# Minibinder edits against holo-[acyl-carrier-protein] synthase

The binder covers a mostly helical surface of holo-[acyl-carrier-protein] synthase from Clostridia, where hydrophobic side chains lie among charged ones, chiefly arginines and lysines. It is an 84-residue minibinder that lays two helices against this surface.

Target sequence: MEIFVGTDIMEVERIKKILEKRPHFLERIFTEKEREFLRKKKNPWPHLAGFFSAKESVSKVLGTGIRGFSWQDIEIIHNEYGKPEVVLKGKAKAIAAEKGIKEIKLSISHTSDYAMSVAIAVGGENS

Starting binder: MTREEHRADAEEFIRLVMELVEDASPASQLLFFNEWFEFLMEEYDRSDNPELEKAVAYEAYRKAFRIIMRALRREQRRQRRRRQ

The predicted pose of the binder on its target:
């Protein structure tokens, strides 16, 4: 049994500066479900930074080096209670399977200025 | 936009992306940096002068790429020594 942990903290302004100038990149980074969630927010930037931070934390759990996945392979959804959950697709899903990871637990928090996330998974061949 | 203005734009984009991914491992930095750079190249393919804009952006890319690659090779050497 092995425990994988990824954490991330991000200034909202860092990703805002990139995406305000080039908003068409949103479609390359975020899935349709993620974009629908963001469109409902009066101020989407802290939430968007939270999603991006979560994708960073999950990528650390997966430990994907040079060969990767697209940002859309890590989808953040919210369950009926509003709790964030991770859906893995494509190469990210395959990497998780190789590590024996069946699910990734996620927590996201943000203010107007910062987003933070923690991703945790249990895996290993003996589980 | 002039050649110098295109260079400044590409350099700013690359700097912002490097700051965005700075806390990731060198391997993750390389992956993420290349993804963001590909987005920029696709944008430039639709511009009025794709060959100029892409050439200027590639100049800035090479500098950032070398920095990441040096860090990646340094990390790989450390990992090999720990296993021996």
């Amino acid at each position: 049994m092995e425990i994988f942990v990824g954490t991330d903290i991000m200034e909202v302004e860092r990703i805002k500066k990139i995406l305000e100038k080039r908003p068409h990149f949103l479609e390359r980074i975020f899935t349709e479900k993620e974009r629908e969630f963001l469109r409902k927010k009066k101020n989407p930037w802290p939430h968007l930074a939270g999603f991006f931070s979560a994708k960073e934390s999950v990528s650390k759990v997966l430990g994907t080096g040079i060969r990767g996945f697209s940002w859309q392979d890590i989808e953040i959804i919210h369950n009926e209670y509003g709790k964030p959950e991770v859906v893995l697709k494509g190469k990210a899903k395959a990497i998780a399977a190789e590590k024996g990871i069946k699910e990734i637990k996620l927590s996201i928090s943000h203010t107007s200025d910062y987003a933070m996330s923690v991703a945790i998974a249990v895996g290993g061949e003996n589980s | 936009m002039t050649r110098e203005e295109h260079r400044a734009d590409a350099e700013e984009f690359i700097r912002l992306v490097m700051e965005l991914v700075e806390d990731a491992s060198p391997a993750s930095q390389l992956l993420f940096f290349n993804e963001w750079f590909e987005f920029l190249m696709e944008e430039y393919d639709r511009s009025d002068n794709p060959e100029l804009e892409k050439a200027v952006a590639y100049e800035a890319y090479r500098k950032a790429f070398r920095i990441i690659m040096r860090a990646l090779r340094r990390e790989q050497r450390r990992q090999r020594r720990r296993r021996q």

All structures and binding effects here are model predictions, not experimental findings. Each design is made from, and compared with, the parent sequence, meaning the best one so far. Edited positions belong to the binder, and target residues are marked as such.

## 1. S28R/E35L

Binder S28 has no steady contact, and E35 only grazes target W71. The S28R/E35L variant's predicted interaction gains strength over the starting sequence, and both edits are kept. Binder R28 forms a salt bridge with target E56 and a hydrogen bond to S59, though it rests against the like-charged K60. L35 packs against target F69 and W71. Either edit could account for the gain.

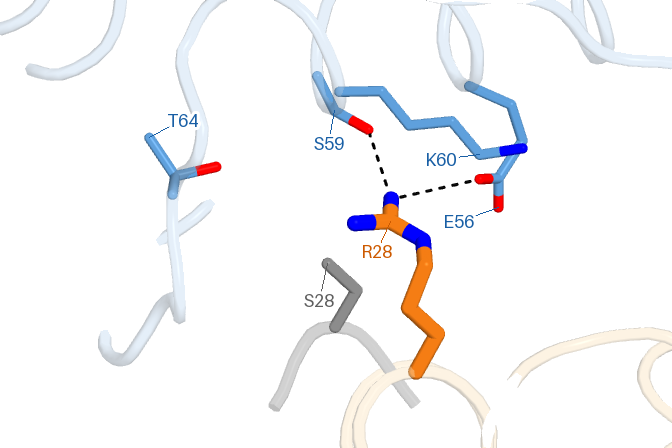
S28R beside target E56, S59, K60 and T64, with the old side chain gray, the new one orange and target residues blue. Dashes in these pictures mark polar contacts in a single prediction; only those that persist from model to model count as bonds in the text.

## 2. F39Y/E42Y

Binder F39 sits against target F25, R28, I29 and W71, while E42 pairs with target R28. Together, these edits are predicted to worsen binding greatly, and the binder cannot be placed reliably. A hydroxyl in a greasy site or the loss of a charge pair may be responsible.

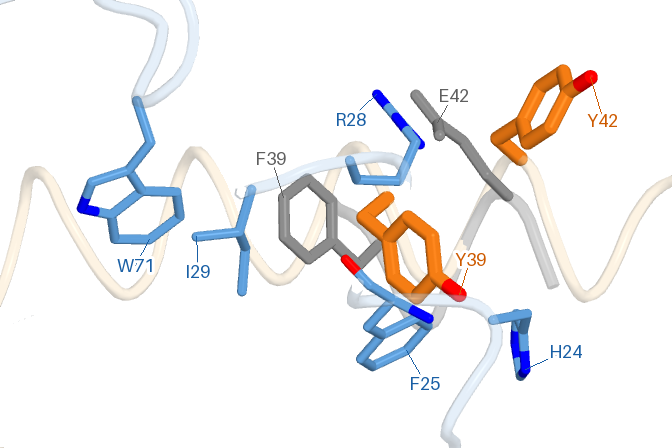
F39Y/E42Y laid onto the parent's pose, near target F25, R28, I29 and W71.

## 3. D9P

Binder D9, in the first helix, forms salt bridges with target K21 and R22. After D9P, predicted affinity is far lower, with no dependable pose. Proline removes the charge and probably disturbs the helix too.

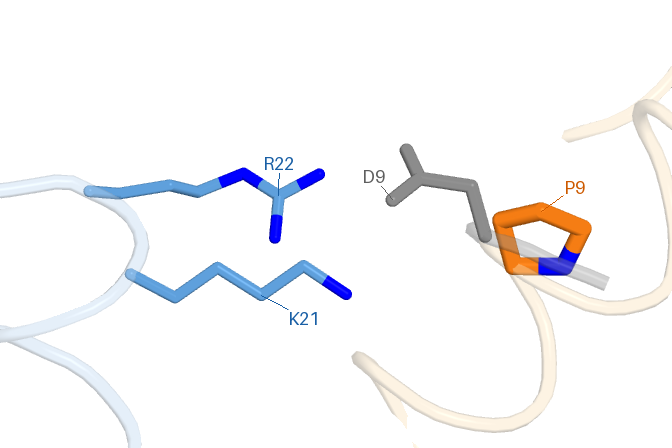
D9P laid onto the parent's pose, beside target K21 and R22.

## 4. R28S/F39Y

Binder R28 reaches target E56, S59 and K60, and F39 covers the patch around target F25. The R28S/F39Y variant's modelled engagement fades sharply, leaving its placement uncertain. Losing the arginine's polar contacts may hurt, as may the tyrosine shared with design 2.

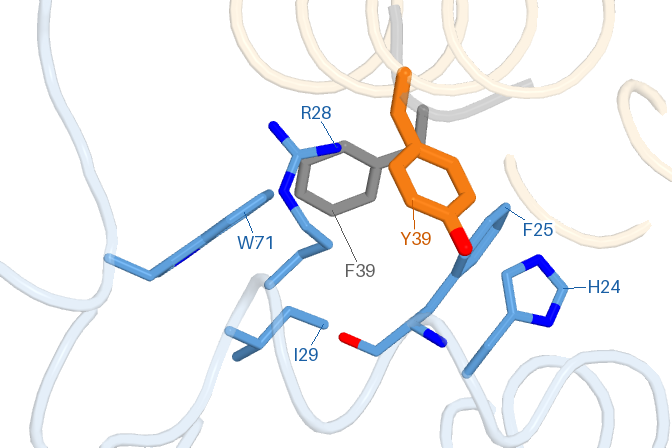
F39Y laid onto the parent's pose, among target F25, R28, I29 and W71.

## 5. D9F/E19D

Binder D9 pairs with target K21 and R22, while E19 makes a backbone hydrogen bond with target R14 and a salt bridge with K17. The variant's predicted binding falls far short of the parent sequence, and no reliable pose emerges. Removing one acid and shortening another plausibly loosens the hold on this basic edge.

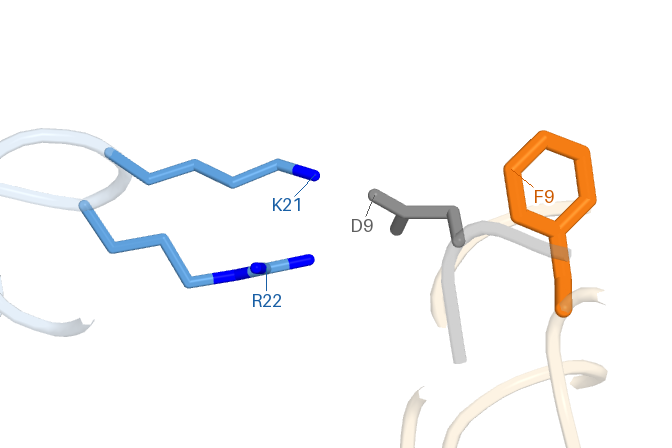
D9F laid onto the parent's pose, beside target K21 and R22.

## 6. R7E/E19R

Binder R7 has no lasting contact, whereas E19 meets target R14 and K17. The computed outcome is a strongly destabilized complex of uncertain geometry. Repulsion between the new R19 and those basic target residues is a likely cause, though R7E may contribute.

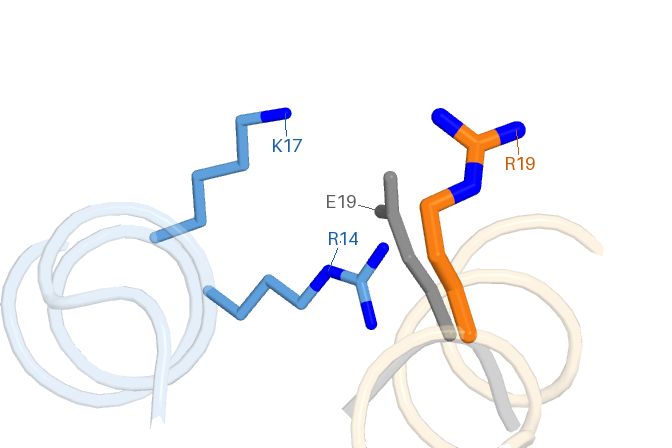
E19R laid onto the parent's pose, near target R14 and K17.

## 7. F13Y/V17Y

Binder F13 rests on target R22 and F25, and V17 just brushes target I18. The variant's predicted interaction loses much strength against the parent sequence. No trustworthy pose shows why, but the larger, more polar tyrosines may crowd the interface.

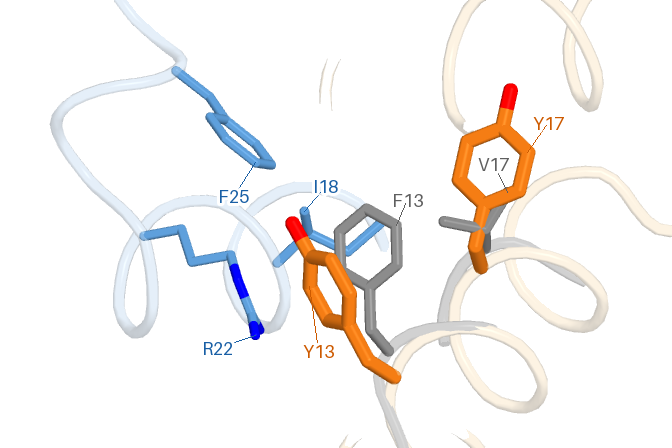
F13Y/V17Y laid onto the parent's pose, against target I18, R22 and F25.

## 8. W36F/L40A

Binder W36 nestles among target I15, I18, L19, F25, I29, F52 and W71, while L40 skims target R22 and F25. This pair of edits tends to worsen predicted binding and leaves the pose unresolved. Both shrink a side chain, which probably underfills the hydrophobic site.

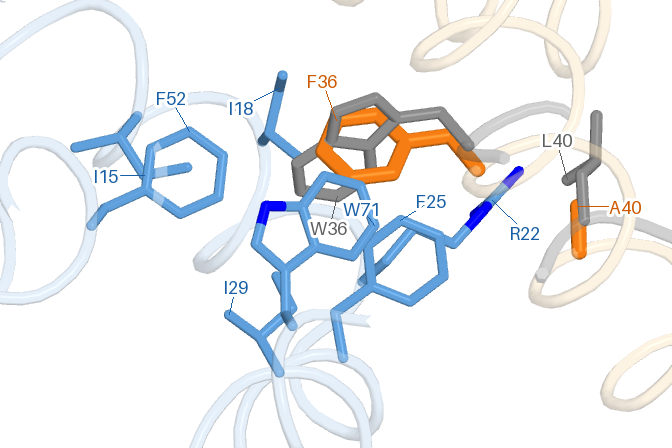
W36F/L40A with target I18, R22, F25, I29, F52 and W71.

## 9. L20F/W36I

Binder L20 touches target M10, R14, I15 and I18, next to the pocket holding binder W36. After L20F/W36I, expected affinity is far lower, and the binder's position is unclear. Isoleucine likely cannot replace the broad tryptophan ring, although L20F may add its own cost.

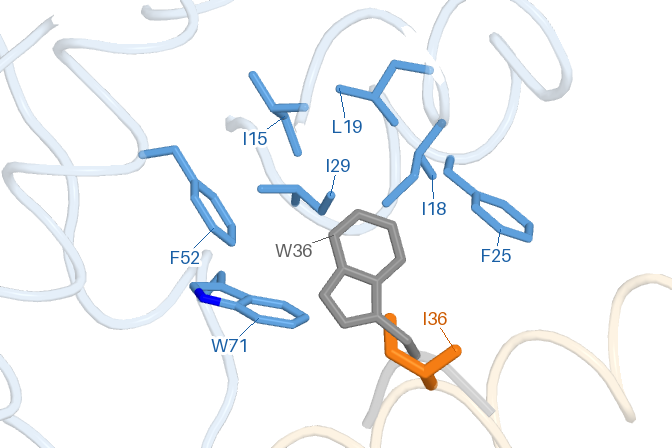
W36I laid onto the parent's pose, among target I18, F25, F52 and W71.

## 10. F32N

Binder F32, in the second helix, lies against target E56 and W71. The F32N variant's predicted engagement intensifies greatly, and the edit joins the parent sequence. N32 hydrogen-bonds to target E56 and still touches W71, while binder W36 loses contact with target I15. An amide probably suits the carboxylate better than a nonpolar ring, which shields it from water without offering a hydrogen bond.

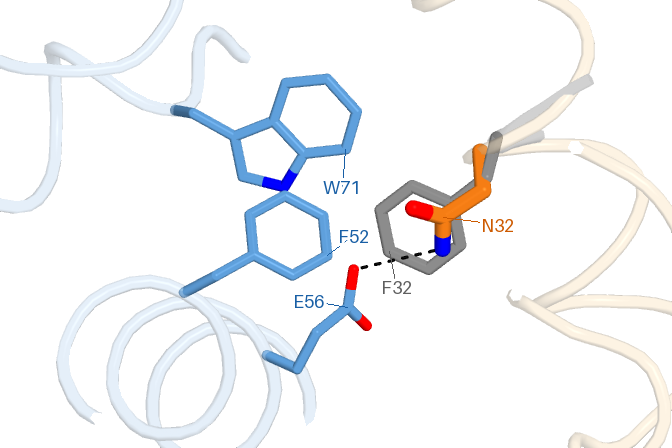
F32N beside target F52, E56 and W71.

## 11. L20F

Binder L20, which contacts target M10, R14, I15 and I18, now changes alone. The L20F variant underperforms the parent sequence in predicted binding. F20 keeps those neighbours and adds target F52, but binder W36 loses target W71. The bulkier ring may disturb nearby packing, so an added contact need not be a gain.

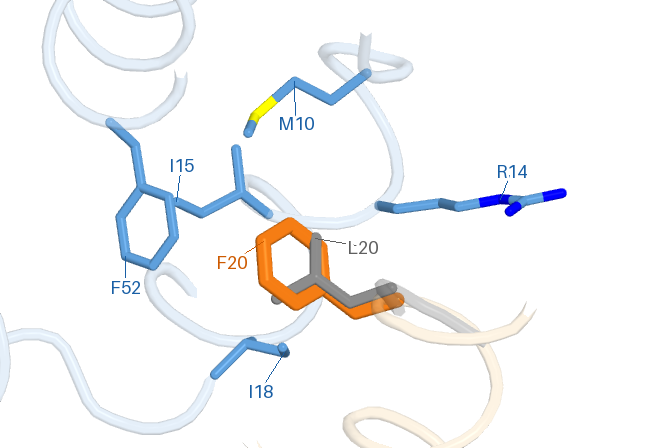
L20F among target M10, R14, I15, I18 and F52.

## 12. L20F/F39D

Binder L20 packs near target I15 and I18, and F39 against target F25, R28, I29 and W71. L20F/F39D is predicted to destabilize the complex severely, leaving no credible pose. The loss exceeds that of L20F alone, suggesting that aspartate suits this hydrophobic patch poorly, even with target R28 nearby.

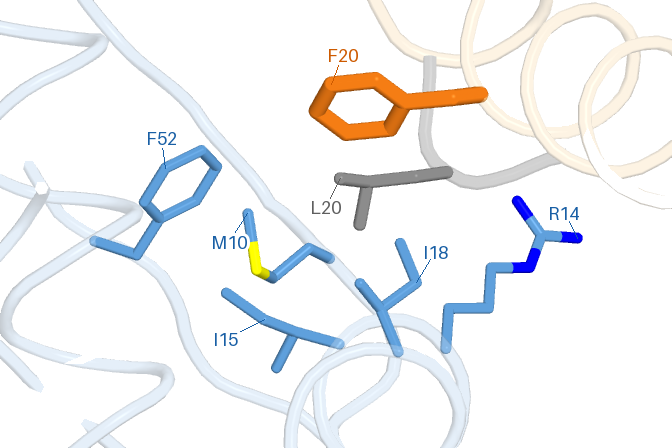
L20F laid onto the parent's pose, near target M10, R14, I15, I18 and F52.

## 13. E42D

Binder E42 forms a salt bridge with target R28. The E42D variant's predicted interaction roughly keeps the strength of the parent sequence, and the edit is not adopted. D42 makes the same bridge, although binder W36 loses target W71. Either length of acid seems to serve here.

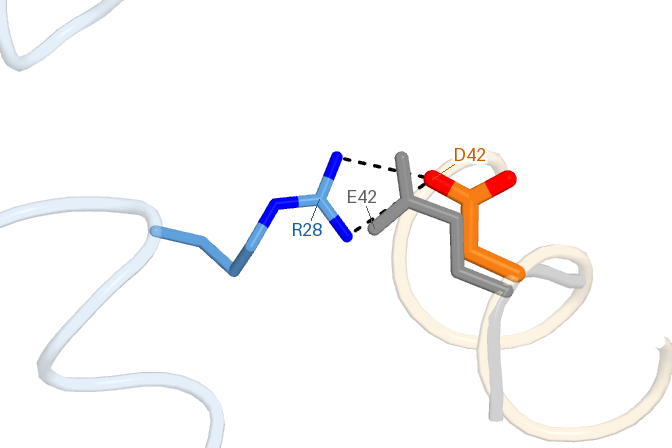
E42D beside target R28.

## 14. W36F

Binder W36 contacts target I18, L19, F25, I29, F52 and W71. On its own, W36F is predicted to worsen binding greatly. F36 retains these partners except target L19, so the smaller ring probably fills the pocket less snugly. The milder loss in design 8 comes from a different parent sequence and does not show that L40A helps.

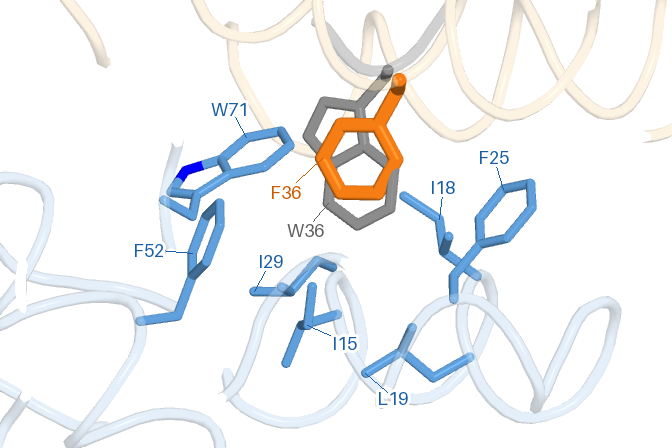
W36F among target I18, L19, F25, I29, F52 and W71.

## 15. L20F/E43D

Binder L20 adjoins target I15 and I18, while E43 forms a salt bridge with target R22 and a hydrogen bond to H24. After L20F/E43D, computed affinity is far lower. F20 again reaches target F52, and D43 keeps those polar links while adding target R28 and F25. Binder R46 comes near the like-charged target R28, which may hurt, but the contacts do not explain so large a drop.

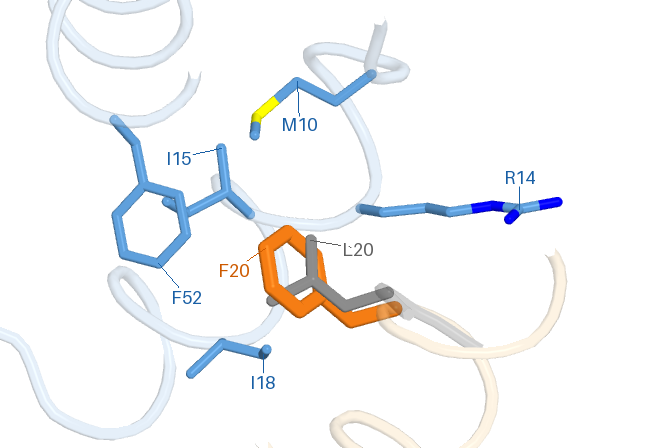
L20F with target M10, R14, I15, I18 and F52.

## 16. N32R/E43Y

Binder N32 hydrogen-bonds to target E56, and E43 holds target R22 and H24. The variant's engagement is predicted to fade. R32 gains a salt bridge with target E56 and a hydrogen bond to S59, but Y43 only packs against target F25, and binder D23 loses its bridge to target R14. The lost polar links may outweigh the new ones.

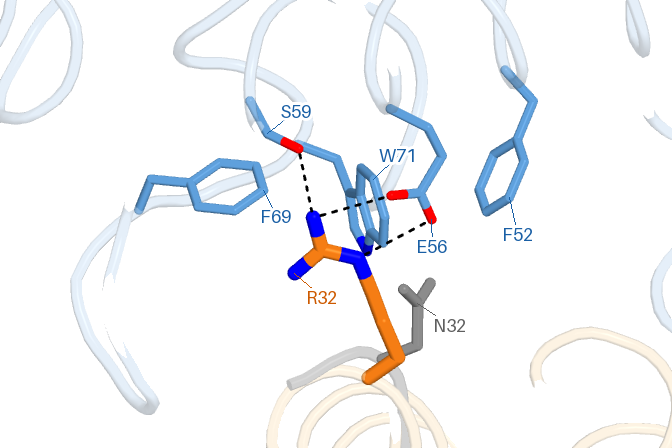
N32R near target E56, S59, F69 and W71.

## 17. V21I/F39L

Binder V21 makes no persistent contact, and F39 lies on target F25, R28, I29 and W71. The variant outperforms the parent sequence in predicted binding, and both edits carry forward. L39 has the same partners and I21 still has none, so contacts leave the gain unexplained. Leucine might fit more easily, or isoleucine might steady the binder's helix.

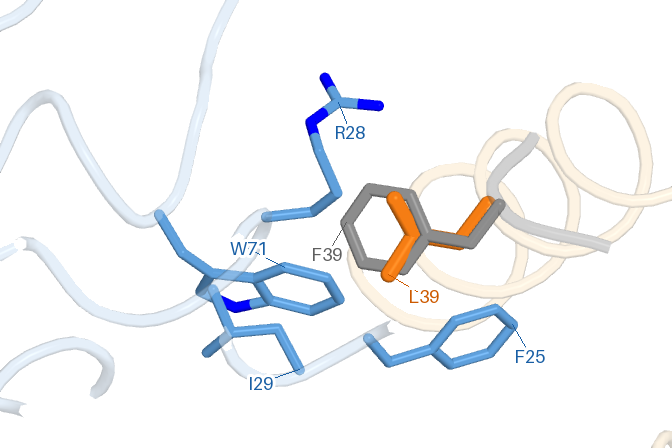
F39L against target F25, R28, I29 and W71.

## 18. W36I/E42Y

Binder W36 fills the pocket around target F25 and F52, and E42 pairs with target R28. The predicted outcome is a greatly destabilized complex with no settled pose. Lost pocket filling and a lost charge pair are both plausible causes.

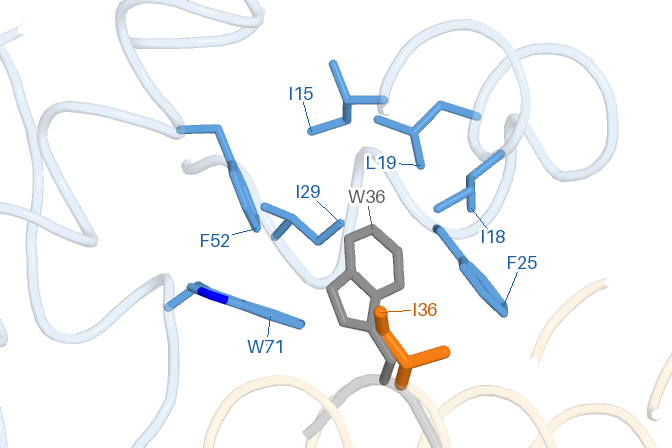
W36I laid onto the parent's pose, near target I18, L19, F25, F52 and W71.

## The best design and what the target favors

Design 17 is the best overall. It carries V21I/S28R/F32N/E35L/F39L and is predicted to bind far better than the start, with a confidently modelled interface.

Final binder: MTREEHRADAEEFIRLVMELIEDASPARQLLNFNLWFELLMEEYDRSDNPELEKAVAYEAYRKAFRIIMRALRREQRRQRRRRQ

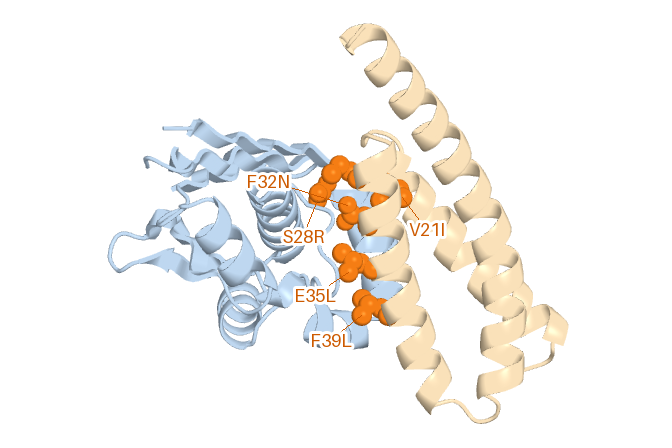
The final complex, with the target pale blue, the binder pale orange and side chains that differ from the start as orange spheres.

The predictions favor a hydrophobic centre built on binder W36, in the pocket lined by target I18, L19, F25, I29, F52 and W71. Around it sit binder F13 and leucines at 16, 20, 35 and 39. Single edits support tryptophan at 36 and leucine at 20 over phenylalanine, while L35 and L39 have support only from paired edits.

Near target E56, the predictions favor hydrogen-bond donors: most clearly asparagine at binder position 32, alongside arginine at 28. The target's basic rim is met by acids, with binder D9 and E43 at target R22, binder E12 at target K21, and binder E19, E22 and D23 around target R14. Either acid at position 42 pairs with target R28.

The predictions argue against shrinking binder W36, enlarging L20 to phenylalanine, or placing proline at 9. On the weaker evidence of paired edits, they also discourage tyrosine or aspartate at 39, tyrosines at 13 and 17, and removing or reversing the charges that face the basic rim.